# Nanobody binding to a DUF4440 domain-containing protein

Target, a DUF4440 domain-containing protein from Actinomycetes (possibly one domain of it): MTQAQELDIDAIKATISELENKRYTAIVDGDLDTFASCCHPNLVYTHSDGSRDTVDSYLNKVTSGFYVYHRIDHPTEDILVSGDTAIVVGEMNASITANGNEKELVNNSIAVWVKENDQWLLLAYQPTPRPSH

Starting nanobody, numbered sequentially along the chain: QVQLVESGGGLVQAGGSLRLSCAASGSISGIAIMGWYRQAPGKERELVAAISIRGSITYYADSVKGRFTISRDNAKNTVYLQMNSLKPEDTAVYYCAAREKARAPPYWGQGTQVTVSS

Predicted starting complex, target first:
Amino acid sequence: MTQAQELDIDAIKATISELENKRYTAIVDGDLDTFASCCHPNLVYTHSDGSRDTVDSYLNKVTSGFYVYHRIDHPTEDILVSGDTAIVVGEMNASITANGNEKELVNNSIAVWVKENDQWLLLAYQPTPRPSH
Amino acid sequence: QVQLVESGGGLVQAGGSLRLSCAASGSISGIAIMGWYRQAPGKERELVAAISIRGSITYYADSVKGRFTISRDNAKNTVYLQMNSLKPEDTAVYYCAAREKARAPPYWGQGTQVTVSS
């Protein structure tokens, strides 16, 4: 029914799009304070090789130079909003250095955002390599 | 252009303490991470500690956890490394480093010698 509910959902999608841009830009720029501010303390960060990090262990790897992100293209296909949860369906295509090895990533991705205390926070992230690399 | 000037190195007995300072100047608005590396004779340069530009994120190598503390004074554009409970294995040239955004190599200071005697 509600035009007001549709406008609320559209505003949430716009907010989530801005937060997705913010977190990816922050990690490419090495602005770890900004990236951390986007994260839920219980974040599960999954990498395309299947390994997992917490906020702290991921940021240690970025700080130490184990991960360096040179470029990230992250087109959004859809944003699914259900209550205080928003799910970003998209891609994460990146040029990186991992443990000294240069790599090109070509992934589909899911990012899960939750709203707590009027703040949207990234709770889970998982990419999956696309098969025709 | 970023210039980094280290100070505070020297000779100290095992179990002692030193405090290193690194003052940054120049075009520093693009700096995202600052830190300390060290290089002992015959070894590769290794990251010891790092701190994000706003100071909320820190990193320490396992070999120095609990003994070294990195901090920053934003008003002075200065990063400090407090080194406690020093061991002879900590003997190295310590280099301040600043990483501009993303893909650039770090800027390096000229280094300061830390020597820990038995």

All structures and effects on binding described here come from computational prediction, not from measurement.

## The CDR2 and CDR3 loops

The first mutant changes the binder's Ile53 to Val, Ser56 to Tyr and Tyr59 to Lys, all in CDR2. Its parent, the starting nanobody, has no reliable placement on the target, so the old residues have no assignable contacts. The predicted effect is unfavorable for binding. The mutant cannot be placed either, which leaves the decline unexplained, and it is dropped.

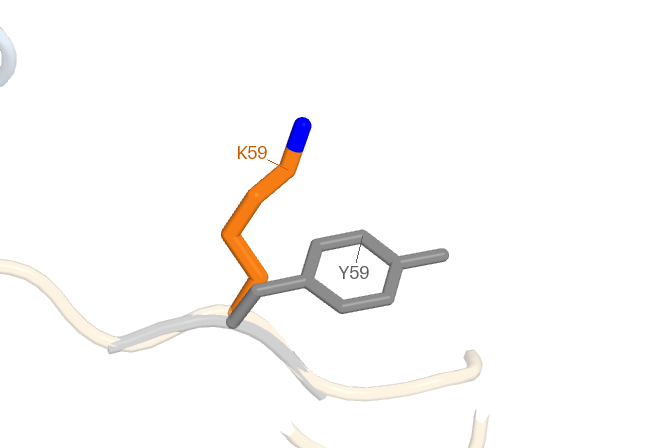
Tyr59 to Lys, with the old binder laid onto the new pose, the old side chain gray and the new one orange; target residues, blue in close-ups, are too distant to appear. Each close-up shows one of several predicted models, with close polar atoms joined by dashes; a bond that most other predictions lack is treated as absent in the text.

The binder is next altered by Ser52 to Arg and Arg54 to Ser in CDR2, and Arg103 to Lys in CDR3, again with no known contacts beforehand. Its modelled grip on the target loosens. With the placement still uncertain, no contact accounts for this, and the starting nanobody remains the parent.

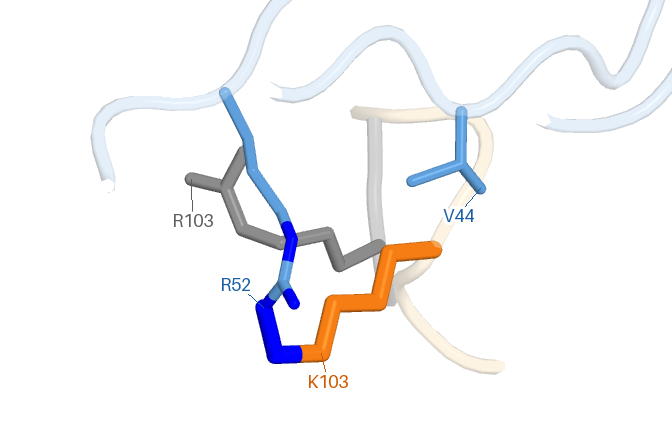
Arg103 to Lys, with the old binder laid onto the new pose and target Val44 and Arg52 drawn.

Another mutant takes the same undocked parent and changes Ile57 to Phe in CDR2 and Ala102 to Gly in CDR3. Versus the parent, it is predicted to bind better, and both replacements are carried forward. An interface now emerges: Phe57 lies against the target's helical residues Leu32, Asp33, Ala36 and Leu59, while the Gly102 backbone hydrogen-bonds to target His70. The ring probably covers this largely hydrophobic patch well, and glycine may let CDR3 approach closely, but their contributions cannot be separated.

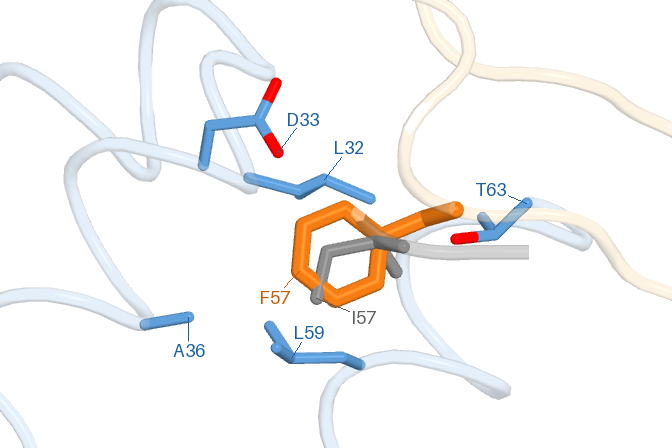
Ile57 to Phe among target Leu32, Asp33, Ala36, Leu59 and Thr63.

## Around the target's Asp31 and Asp33

Ala32 to Tyr in CDR1 is combined with Arg54 to Asn and Ser56 to Leu. In the parent, Ala32 rests on target Gly30, Arg54 forms salt bridges with target Asp31 and Asp33, and Ser56 hydrogen-bonds to that same Asp33. The computed effect is strongly unfavorable, and the parent stays. The mutant has no dependable binding mode, plausibly because the acidic patch loses both a positive charge and a hydroxyl partner.

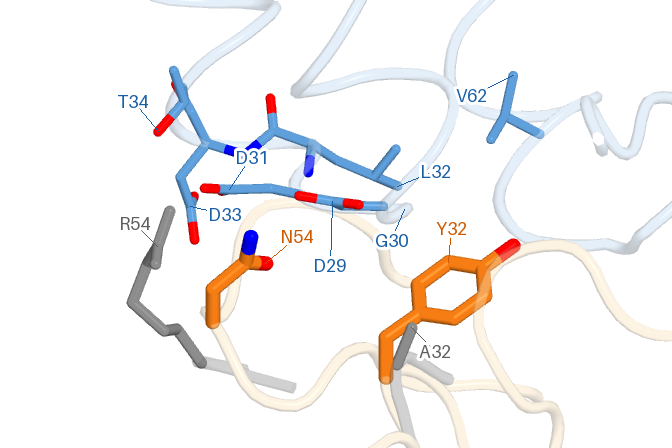
Ala32 to Tyr and Arg54 to Asn, laid onto the parent's pose near target Gly30, Asp31 and Asp33.

The binder is altered by Arg54 to Leu, Ser56 to Asn and Arg99 to Tyr. Arg54 and Ser56 engage the target's aspartates, while Arg99 in CDR3 only grazes target Thr63, Ser64 and Gly65. The predicted grip loosens greatly, and nothing is kept. No clear interface remains. Leucine cannot form the salt bridges, a likely cause, though the other replacements may contribute.

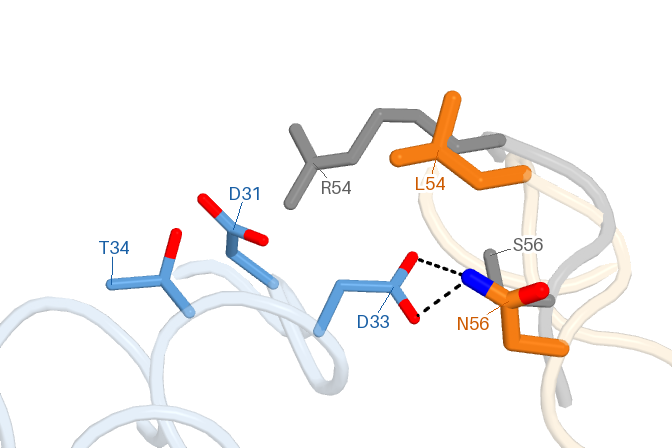
Arg54 to Leu and Ser56 to Asn beside target Asp31, Asp33 and Thr34.

## Around the target's Thr63

A single replacement changes Ile33 to Phe in CDR1, where isoleucine sits against target Thr63. Versus the parent, this mutant is expected to bind far worse and is set aside. It no longer docks convincingly, perhaps because the larger, rigid ring is hard to accommodate in this particular parent.

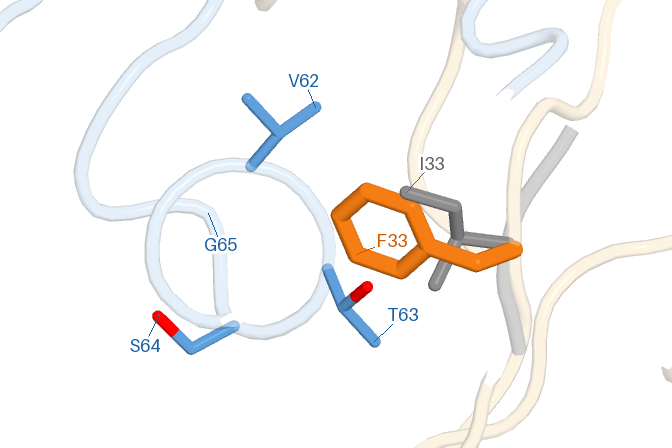
Ile33 to Phe, laid onto the parent's pose by target Val62, Thr63, Ser64 and Gly65.

In CDR2, Ala50 to Gln is paired with Thr58 to Asn. Ala50 also contacts target Thr63, and Thr58 brushes target Asn60 and Thr63. The predicted effect is strongly unfavorable, so the parent is retained. The placement becomes uncertain. Glutamine may be too long and polar for the space a methyl group fills, although it is not tested alone.

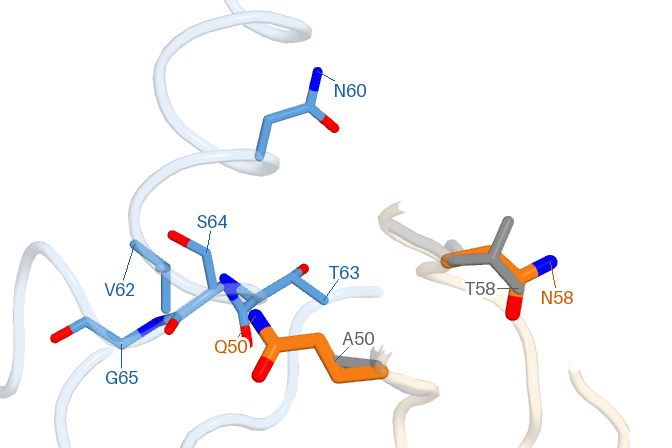
Ala50 to Gln and Thr58 to Asn, laid onto the parent's pose near target Asn60 and Thr63.

## The target's His70 strand and neighboring helices

The binder is altered by Gly102 to Lys alone, at the residue whose backbone bonds to target His70. Its computed grip loosens sharply, and the mutant is discarded. The defined interface disappears. Lysine has the same backbone bonding groups, so the likely problem is crowding by the side chain or the loss of a loop shape that glycine permits.

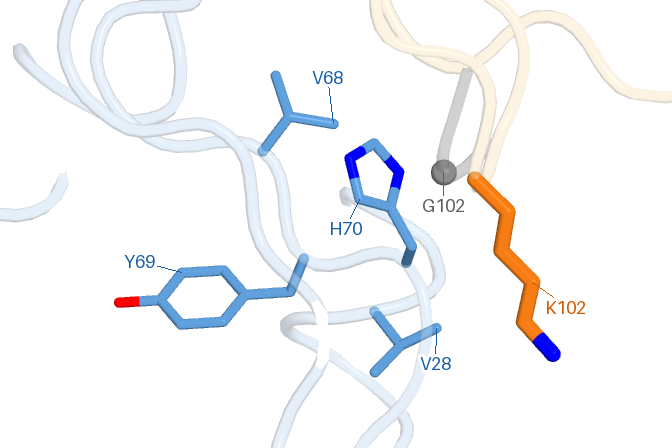
Gly102 to Lys, laid onto the parent's pose with target Val28, Val68, Tyr69 and His70.

The next mutant carries Ile33 to Gln, Phe57 to Met and Ala104 to Arg. In the parent, Ile33 meets target Thr63, Phe57 covers the patch around target Leu32, and Ala104 lightly contacts target Val68, His70 and Thr97. Versus the parent, it is predicted to bind far worse and is not kept. Its position is unresolved. Losing the ring, or putting polar groups at nonpolar positions, could be responsible.

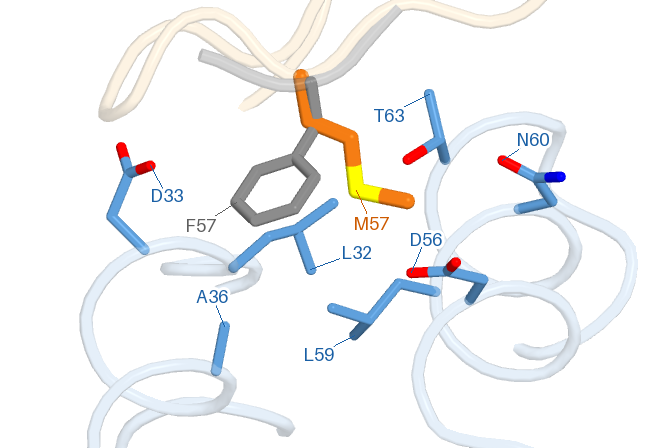
Phe57 to Met, laid onto the parent's pose near target Leu32, Asp33, Ala36 and Leu59.

Arg54 to Tyr, on its own, replaces the binder's salt-bridge partner for target Asp31 and Asp33. The modelled effect is strongly unfavorable, and arginine stays. The mutant has no trustworthy placement. Tyrosine is large and can donate a hydrogen bond but is uncharged, which suggests that the positive charge matters here.

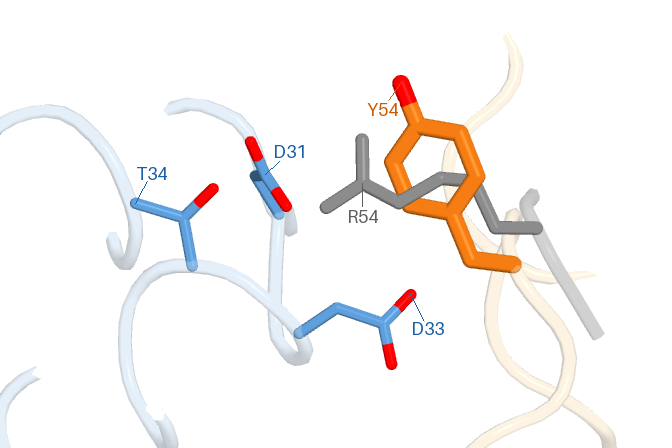
Arg54 to Tyr beside target Asp31, Asp33 and Thr34.

The binder is altered by Ile33 to Ser, Tyr59 to Ser and Gly102 to Ile. Ile33 and Tyr59 lie against target Thr63, Tyr59 also reaches target Ser64, and Gly102 bonds to target His70. The expected grip is much looser, leaving the parent in place. No settled complex is found. The serines offer less contact surface, and a branched side chain at 102 probably obstructs CDR3.

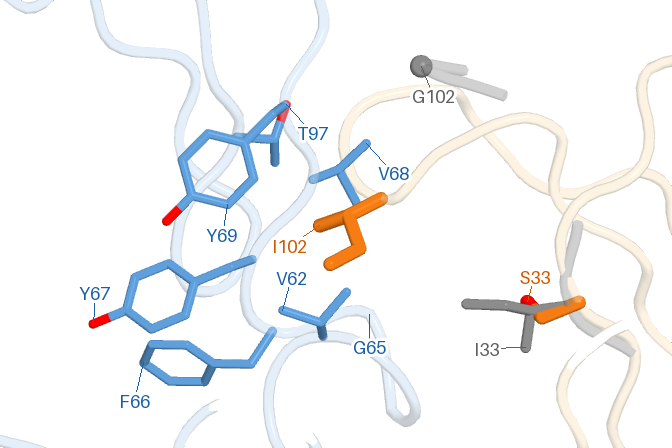
Gly102 to Ile and Ile33 to Ser, laid onto the parent's pose near target Val62, Gly65 and Val68.

Gly102 to Ile is also tried with Ser52 to Ala and Arg103 to Leu. Besides the Gly102 bond, the parent has Ser52 against target Leu32 and Arg103 skimming target Val68 and His70. Versus the parent, this mutant is computed to bind far worse and is dropped. It cannot be reliably docked, which fits a preference for glycine at 102 without clearing the other replacements.

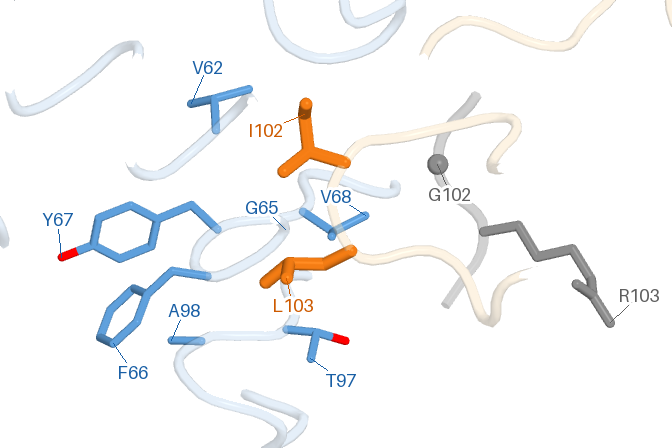
Gly102 to Ile and Arg103 to Leu, laid onto the parent's pose near target Gly65, Val68 and Thr97.

## The three CDRs across the site

One mutant combines Ile33 to Phe, Ser56 to Thr and Arg103 to Ser. Beforehand, Ile33 contacts target Thr63, Ser56 bonds to target Asp33, and Arg103 grazes target Val68 and His70. The predicted effect is strongly favorable, and this mutant becomes the parent.

Phe33 now spans target Gly30, Leu32, Val62 and Thr63, while binder Ala32 loses its contact with Gly30. Thr56 keeps the hydrogen bond and also rests against target Asp33, and Ser103 remains marginal. Because Phe33 alone was predicted to be very harmful, its effect evidently depends on context. Threonine may steady CDR2, or the smaller residue at 103 may let the loops settle around the ring, but no single replacement can be credited.

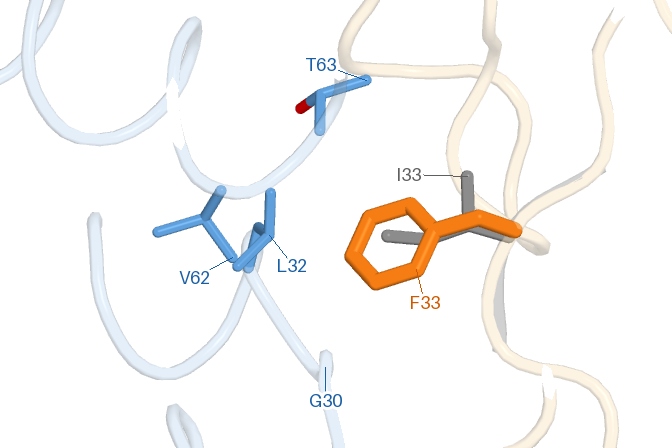
Ile33 to Phe among target Gly30, Leu32, Val62 and Thr63.

The binder is altered by Pro105 to Thr, at a CDR3 position with no consistent target contact. Its modelled grip tightens, and the replacement is carried forward. Thr105 has no lasting contact either, but binder Ala104 now sits against target Val68 and Thr97, and the backbone of binder Thr58 hydrogen-bonds to target Asn60. The benefit appears indirect, perhaps from releasing proline's constraint on the loop.

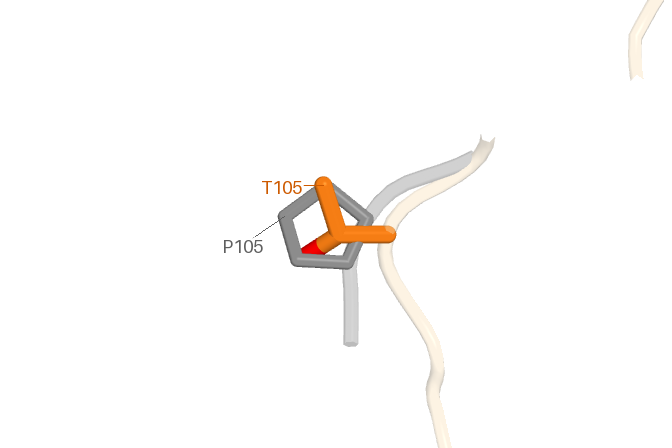
Pro105 to Thr, with no target residue near enough to be drawn.

Arg99 to Leu is then paired with Gly102 to Arg. In this parent, Arg99 hydrogen-bonds to the backbone of target Thr63, and the Gly102 backbone bonds to target His70 and to the backbone of target Val28. Versus the parent, the mutant is predicted to bind far worse and is discarded. Its binding mode is undefined. Leucine's side chain cannot donate a hydrogen bond, and arginine at 102 likely prevents the close backbone approach.

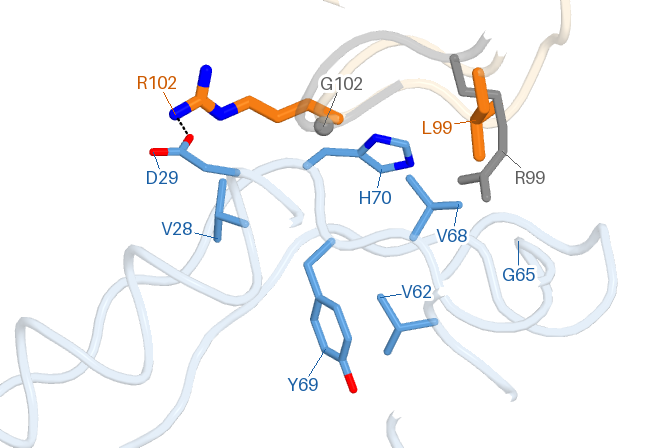
Gly102 to Arg and Arg99 to Leu near target Val28, Asp29, Val62 and His70.

Phe33 to Ile, a reversion, comes together with Phe57 to Tyr. The parent's Phe33 contacts target Gly30, Leu32, Val62 and Thr63, and its Phe57 contacts target Leu32, Asp33 and Leu59. The computed effect is strongly unfavorable, and the parent stands.

The mutant still docks, but Ile33 reaches only target Thr63. Tyr57 keeps the ring's contacts and adds target Ala36, while binder Ala32 and Ser52 regain target Gly30 and Leu32, respectively. Reduced coverage at 33, a hydroxyl in a hydrophobic patch at 57, or both could explain the loss.

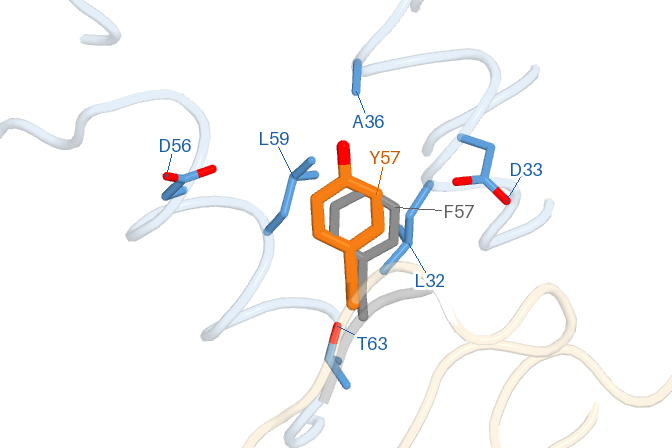
Phe57 to Tyr near target Leu32, Asp33, Ala36 and Leu59.

## The whole interface

The best design carries Ile33 to Phe, Ser56 to Thr, Ile57 to Phe, Ala102 to Gly, Arg103 to Ser and Pro105 to Thr. It is predicted to bind far better than the starting nanobody, with a confidently modelled interface.

Final sequence: QVQLVESGGGLVQAGGSLRLSCAASGSISGIAFMGWYRQAPGKERELVAAISIRGTFTYYADSVKGRFTISRDNAKNTVYLQMNSLKPEDTAVYYCAAREKGSATPYWGQGTQVTVSS

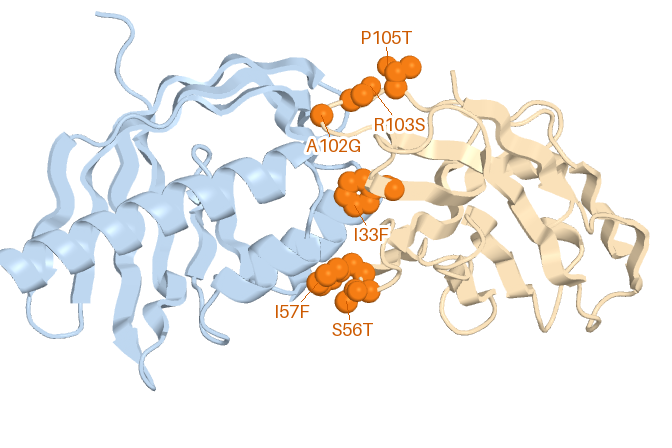
The final complex, with the target pale blue, the binder pale orange and side chains that differ from the start as orange spheres.

The predictions favor a binder with phenylalanines at 33 and 57 covering the surface around target Leu32, though Phe33 is favored only in designs that also carry Thr56 and Ser103. Target Asp33 is best met by a positive Arg54 and a small hydroxyl side chain at 56. In CDR3, the favored arrangement is Gly102 for backbone bonds to target Val28 and His70, Ala104 against target Val68 and Thr97, and threonine over proline at 105.

Binder Ala50, Tyr59 and Arg99 surround target Thr63, and Thr58 bonds to target Asn60, although none is tested alone. Framework Leu47 and CDR3 Lys101 add untested contacts with target Ser64 and Asp29, respectively. The clearest things to avoid are a bulky side chain at 102 and loss of the charge at 54. Polar replacements at 33 and 50 are also disfavored, but that evidence comes only from combined replacements.